Substitutions in a minibinder against a DUF4325 domain-containing protein

Target, a DUF4325 domain-containing protein from Nitrosomonadales: MFTYQIKIADSDLASRQAAALLCAQIERRVLAGEKVAIDLSAVFSISESYADELFGVLALRYGLEWLTDHVALHNLKPFVFRAIADAIRQRLSSRSPSTPDIALLAARKALKQRQSRNI

Starting binder, 65 residues: MSEEEEEERELEALIAIAMWFAKQILAEIMRTGKRSPREIREMMQEFIEEFARMYREFRRERRRR

Here is the predicted structure of the unmutated complex.
């Protein structure tokens, strides 16, 4: 099993389009059976839109357990951590039943969305 | 869904995110070899301050309701 290394060269992450391309790359690598390690050593700032389009989207689609299992963050700085955490929180706390990834997961994974488990 | 249940779920999300990042920090410590209790405390303290800011913002948002 392989861990694919992504070193982010830019010091200021602001492009929503770049975030979406990286998000898709991570998804492709994980689909191919790999894990991803993102090296953030060069990063000094990350915009809300970048953090949302990459980390917010992944957390919404796959959840925090999936992120822990497949994506490692190296050289994480406190301000970058806060931006990432805020993006994840906003997506998870504002979850809406309209997301296609939740429906897809329910259909494919045999997730027992018995949150009720008894209720 | 009651407002109290929504607030509890949002607080649980904040706690889950904090725990998730604690796992990332611990993994980073193991990778780089930072193992002394002092070094670990210093790293965790930086992230605790950021989490405290998130929690204060969360409380301010709930008061507006």
């Amino acid at each position: 099993m392989f861990t694919y290394q992504i070193k982010i060269a830019d010091s200021d992450l602001a492009s929503r389009q770049a975030a979406a391309l990286l998000c898709a790359q991570i998804e492709r690598r994980v689909l191919a059976g790999e894990k991803v390690a993102i090296d953030l050593s060069a990063v000094f700032s990350i915009s809300e839109s970048y953090a949302d389009e990459l980390f917010g989207v992944l957390a919404l689609r796959y959840g925090l357990e999936w992120l822990t299992d497949h994506v490692a963050l190296h050289n994480l700085k406190p301000f970058v951590f806060r931006a990432i955490a805020d993006a994840i929180r906003q997506r998870l706390s504002s979850r809406s039943p309209s997301t296609p990834d939740i429906a897809l997961l329910a259909a494919r994974k045999a997730l027992k969305q018995r949150q009720s488990r008894n209720i | 869904m009651s407002e109290e249940e929504e607030e509890e779920r949002e607080l649980e999300a904040l706690i889950a995110i904090a725990m998730w990042f604690a796992k990332q920090i611990l993994a980073e410590i193991m990778r780089t070899g930072k193992r002394s209790p002092r070094e670990i405390r210093e790293m965790m303290q930086e992230f605790i301050e950021e989490f405290a800011r998130m929690y204060r913002e969360f409380r301010r948002e709930r008061r507006r309701r």

The site is mostly helical. Binder helix 1 lays Ile17, Trp20 and Phe21 on a nonpolar target patch that includes Leu64, Leu73, Phe81, Ile84, Ala85 and Ile88. Helix 2 meets the target's Pro78, Phe81, Arg82 and Ala85. All structures and binding effects here are computed, not measured. Each mutant is built on the baseline, the best design so far.

Relative to the starting baseline, E28N with M54N is predicted to make a much poorer binder. Binder Glu28 touches target His74 and hydrogen-bonds to the Asn75 backbone, while binder Met54 rests on target Ala85. Asparagine may be too short for either job, but the mutant cannot be placed reliably.

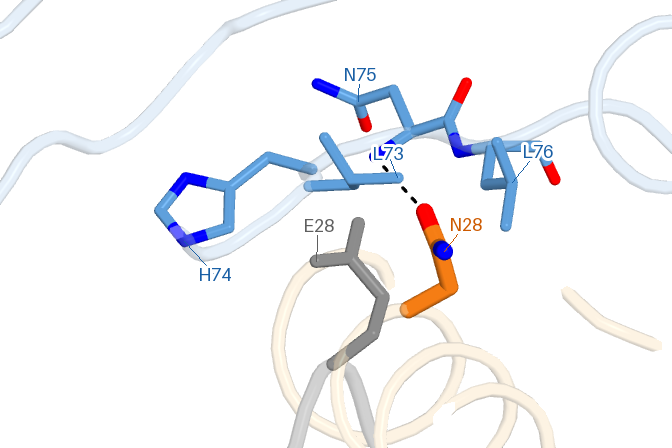
E28N, with the old side chain gray, the new one orange, and target Leu73, His74, Asn75 and Leu76 blue. The close-ups each come from a single predicted structure, whose polar contacts are dashed; the text follows the consensus of the predictions, so the two can differ.

The model suggests that L14A with K23A leaves affinity far lower. These helix 1 side chains lie against target Arg89 and Thr68, respectively. Alanine removes most of their contact surface, which may be why no convincing complex emerges.

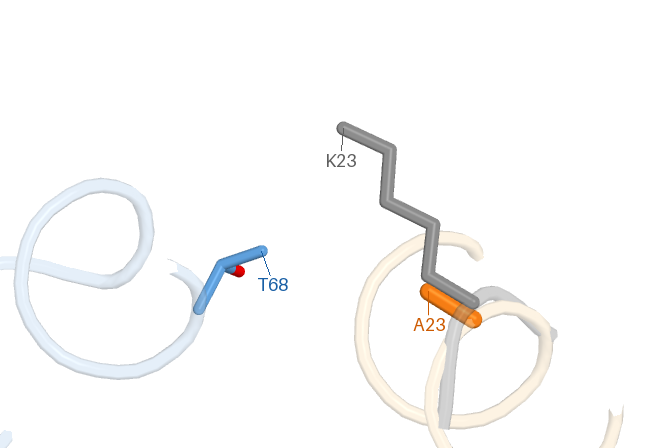
K23A beside target Thr68.

Swap in W20M and F47Y, and the binder is predicted to end up weaker. Binder Trp20 spans target Leu64, Thr68, Leu73, Ile84 and Ile88, and binder Phe47 covers target Leu76 to Pro78 and Phe81. The new placement is uncertain, but methionine offers less surface than tryptophan, and tyrosine brings a hydroxyl into largely nonpolar surroundings.

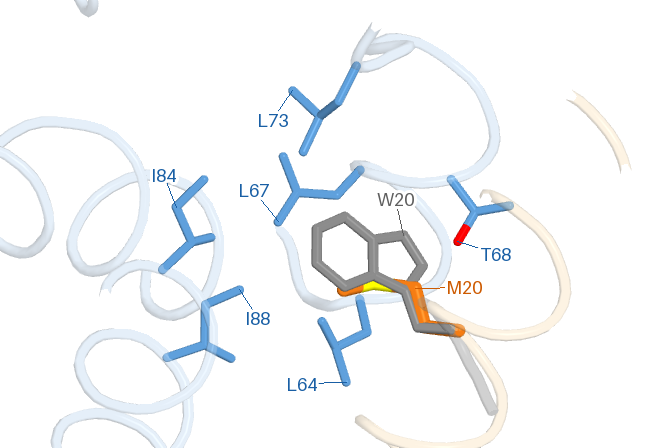
W20M overlaid on the earlier pose, near target Leu64, Thr68, Leu73, Ile84 and Ile88.

Checked in silico, F47M alone looks like a downgrade, again without a dependable binding mode. A flexible chain probably covers target Pro78 and Phe81 less well than a flat ring.

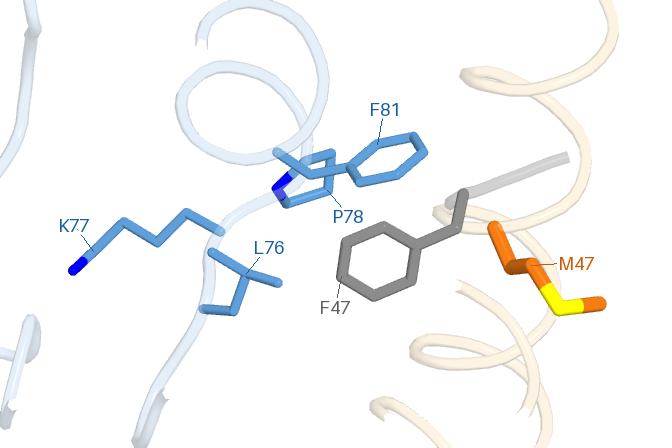
F47M overlaid on the earlier pose, near target Leu76, Lys77, Pro78 and Phe81.

For the mutant with E46L and E50K, predicted affinity is far below the baseline. Both helix 2 glutamates touch target Pro78, and Glu50 also meets target Phe81 and Arg82. Lysine could repel that arginine, though the complex is too uncertain to show it.

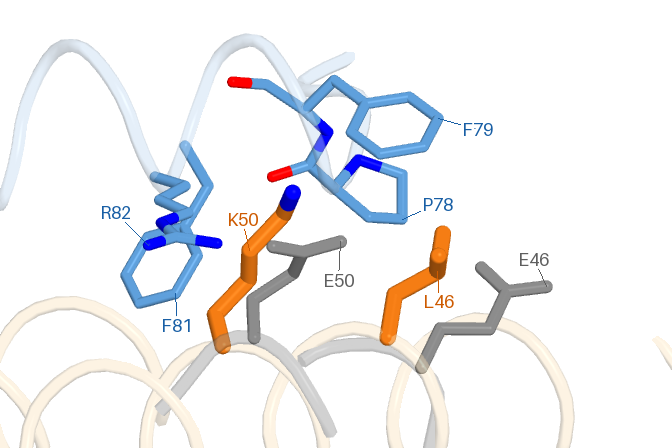
E46L and E50K overlaid on the earlier pose, near target Pro78, Phe79, Phe81 and Arg82.

Relative to the baseline, F21M with R53K makes a much better predicted binder. Binder Met21 keeps the contact with target Phe81. Binder Lys53 only grazes target Arg82, where Arg53 held a like charge close, and binder Met54 gains contact with that arginine. Reduced repulsion or a more adaptable fit could explain the gain. Both substitutions enter the baseline.

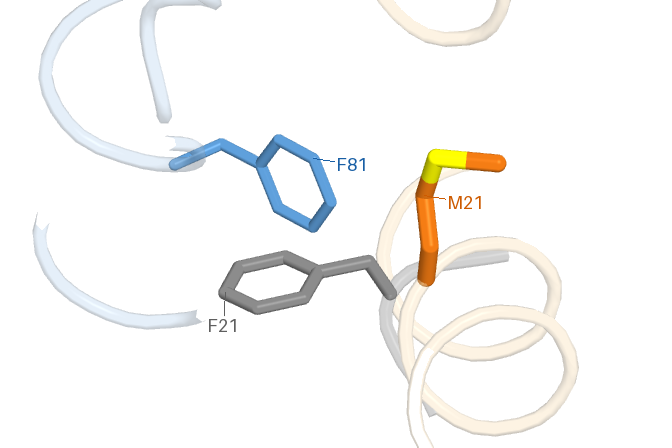
F21M beside target Phe81, with the old binder overlaid on the new pose.

The model suggests that E12W with R31L leaves affinity much lower. In helix 1, Glu12 forms a salt bridge with target Arg108 and touches Leu111, while binder Arg31 leans on target His74. Neither replacement holds a lasting contact, so the added hydrophobic surface apparently finds no partner.

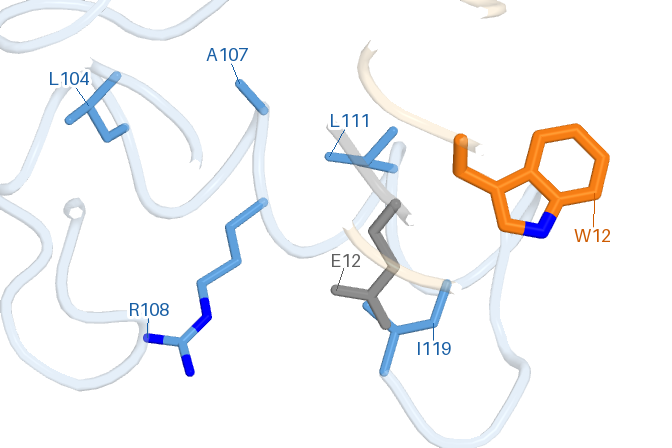
E12W near target Leu104, Ala107, Arg108 and Leu111.

Swap in E28D and K53Y, and modelled binding ends up much weaker. Binder Asp28 keeps the hydrogen bond to the target's Asn75 backbone, and binder Tyr53, like lysine, only brushes target Arg82. Those contacts explain little. The cost may lie elsewhere, as binder Met54 and Glu57 lose Arg82 and binder Phe47 loses target Pro78.

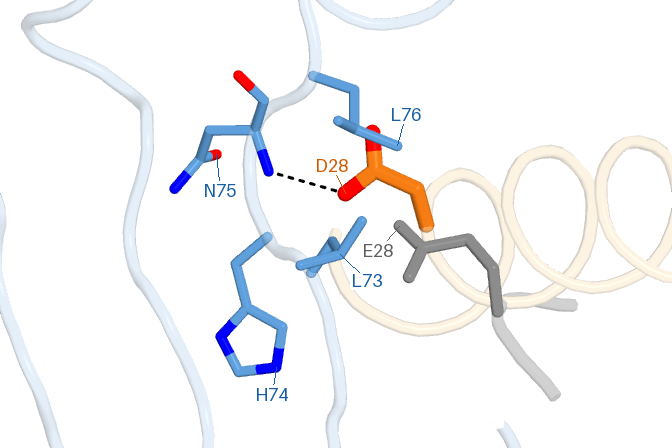
E28D near target Leu73, His74, Asn75 and Leu76.

Checked in silico, I17Y with M54S looks like a large downgrade. Binder Ile17 fits against target Ala85, Ile88 and Arg89, and binder Met54 against target Arg82, Ala85 and Arg89. Tyrosine may crowd this shared surface while serine underfills it, but there is no trustworthy complex to inspect.

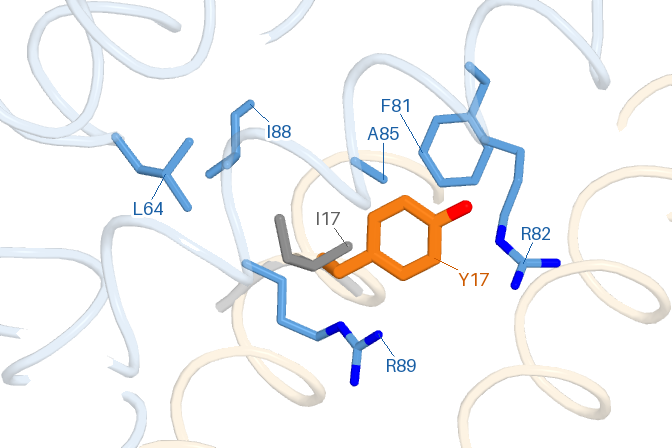
I17Y overlaid on the earlier pose, near target Ala85, Ile88 and Arg89.

With Q24P and E57R, computed affinity is far lower and the placement is unresolved. Binder Gln24 only skims target Thr68 and Val71 to Leu73, but proline there probably distorts helix 1. The second substitution removes the binder's Glu57 salt bridge to target Arg82.

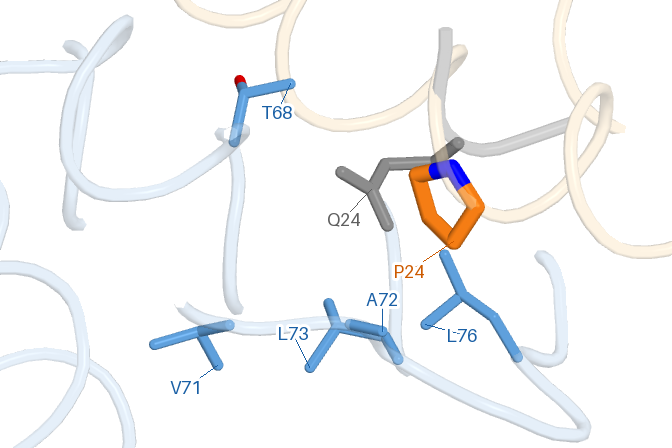
Q24P overlaid on the earlier pose, near target Thr68, Val71, Ala72 and Leu73.

Relative to the baseline, R31D with E50K is predicted to make a much poorer binder, with no clear docking position. Binder Arg31 contacts target His74, and binder Glu50 pairs with target Arg82 in this baseline. Both mutants containing Lys50 fare badly, consistent with repulsion, though neither isolates it.

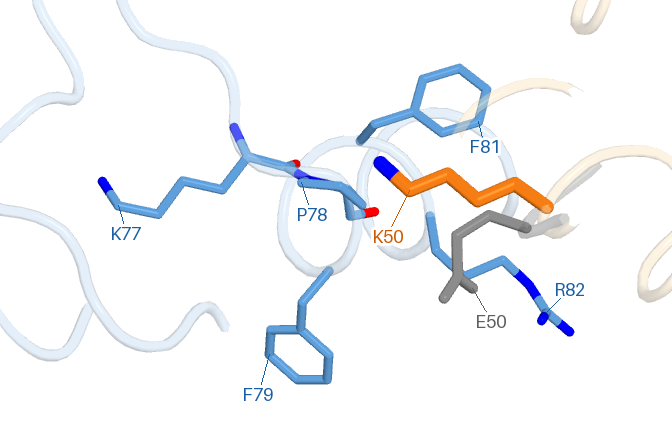
E50K overlaid on the earlier pose, near target Pro78, Phe81 and Arg82.

The model suggests that A16S with E57N leaves affinity about where it was. Binder position 16 only brushes target Leu64 with either side chain. Binder Asn57 gives up the salt bridge to target Arg82, which binder Lys53 now contacts, so that bridge seems dispensable. Neither substitution is kept.

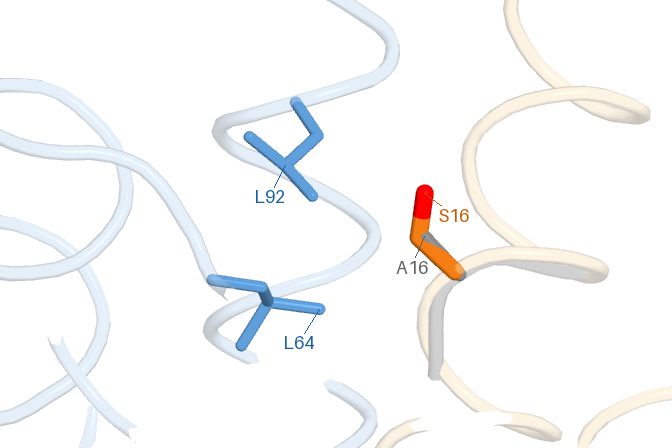
A16S near target Leu64 and Leu92, with the old binder overlaid on the new pose.

Swap in M21Q, and the binder is expected to end up much weaker. Glutamine still touches target Phe81, but the binder shifts, and its Trp20 loses target Leu64 and Ile84. Since glutamine and methionine are similar in size, polarity is the likely problem.

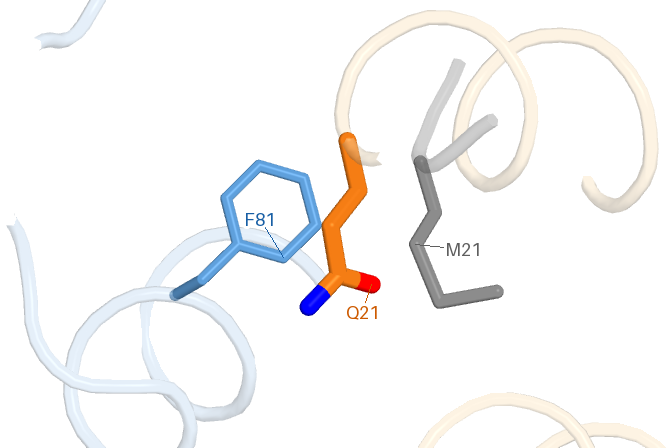
M21Q beside target Phe81.

Checked in silico, K23N with M54K looks like a major downgrade. Binder Asn23 scarcely reaches target Thr68. Binder Lys54 trades methionine's contacts with target Arg82, Ala85 and Arg89 for a glancing one with Asp86, perhaps repelled by the arginines. Binder Phe47 also loses target Leu76, Pro78 and Phe81.

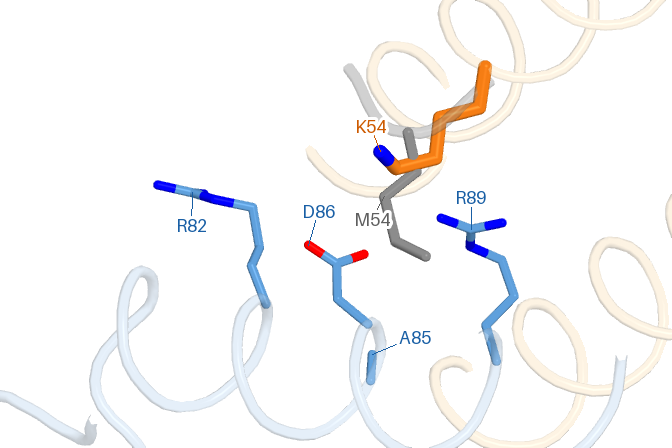
M54K near target Arg82, Ala85, Asp86 and Arg89.

For F47L, predicted affinity is lower than the baseline. Leucine retains target Phe81 but loses Leu76, Lys77 and Pro78. Together with F47M, this suggests that the position needs the ring's breadth as well as its hydrophobicity.

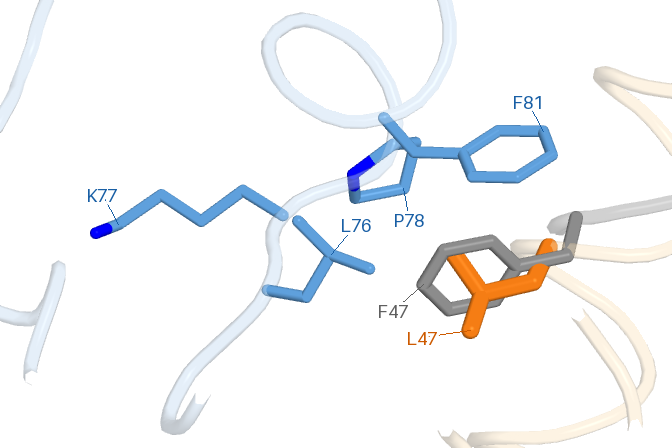
F47L near target Leu76, Lys77, Pro78 and Phe81.

Relative to the baseline, Q24W with E50M makes a much poorer predicted binder, whose position cannot be pinned down. Tryptophan may be too bulky beside target Thr68 and Leu73, and methionine cannot reproduce the binder's Glu50 salt bridge to target Arg82.

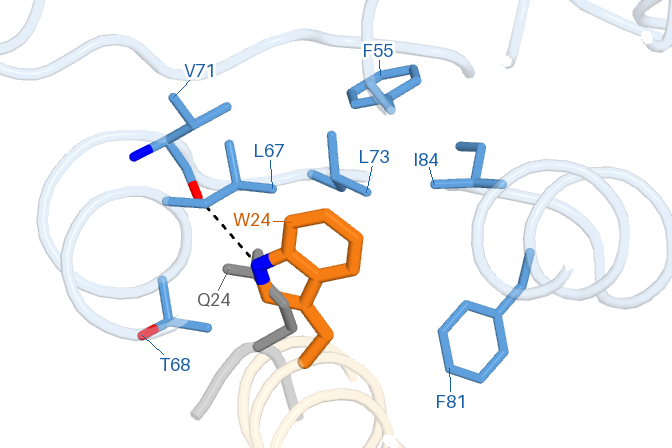
Q24W near target Thr68, Val71, Leu73 and Phe81.

The model suggests that K23R with E57R leaves affinity higher. Binder Arg23 keeps target Thr68 and adds a salt bridge to Glu65. Binder Arg57 pairs with target Asp86 in place of Arg82, despite lying near the positive Arg82 and Arg89. Either new pairing may help, and the earlier loss with E57R now points toward Q24P. Both K23R and E57R join the baseline.

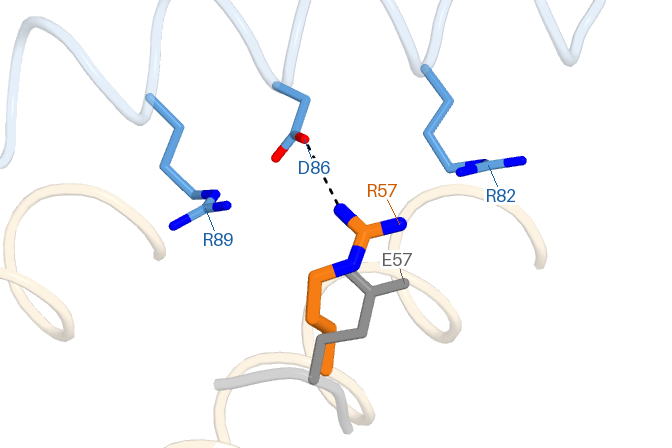
E57R near target Arg82, Asp86 and Arg89.

Swap in Q24M, and predicted binding ends up stronger. Binder Gln24 contacts target Phe81 in this baseline, whereas methionine settles against target Leu73, plausibly a better nonpolar match. Binder Trp20 regains target Ile84 and binder Arg57 adds a salt bridge to target Glu48, although binder Glu12 loses target Arg108. The substitution is kept.

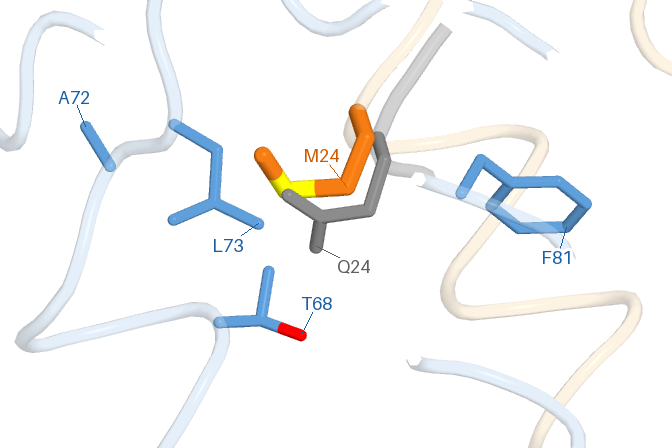
Q24M near target Thr68, Ala72, Leu73 and Phe81.

The best design carries F21M, K23R, Q24M, R53K and E57R. Its interface is modelled with confidence, and it is predicted to bind far better than the start.

Final binder: MSEEEEEERELEALIAIAMWMARMILAEIMRTGKRSPREIREMMQEFIEEFAKMYRRFRRERRRR

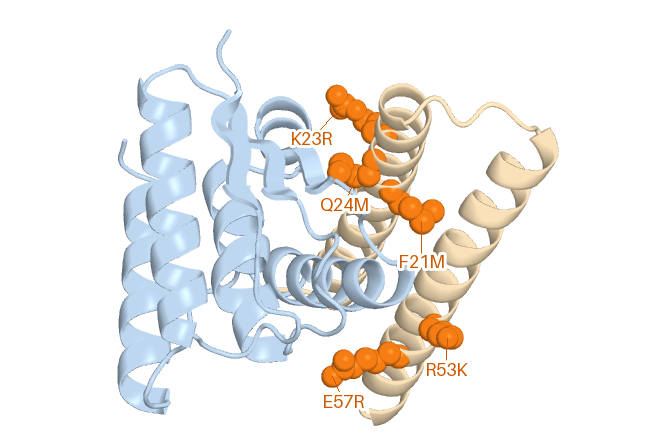
The final complex, with the target pale blue, the binder pale orange and the side chains changed from the start as orange spheres.

The predictions favor a nonpolar face on binder helix 1: Ile17 and Trp20 over the target patch around Ala85 and Ile88, Met21 on target Phe81, and Met24 on target Leu73. On helix 2 they favor phenylalanine at 47, across target Leu76, Pro78 and Phe81, and methionine at 54, over target Ala85. Single substitutions support the choices at 21, 24 and 47, while the rest are inferred from pairs.

Around this core, the favored charges complement the target. In the final model, binder Glu50 pairs with target Arg82, binder Arg57 with target Glu48 and Asp86, and binder Arg23 with target Asp69, in place of Glu65. Binder Glu28 and Arg31 hold the target's Asn75 backbone and His74, respectively. The predictions argue against glutamine at binder position 21 and nonaromatic replacements at 47. Less directly, they also disfavor polar residues at 54, losing the acid at 50, and proline or a bulky ring at 24.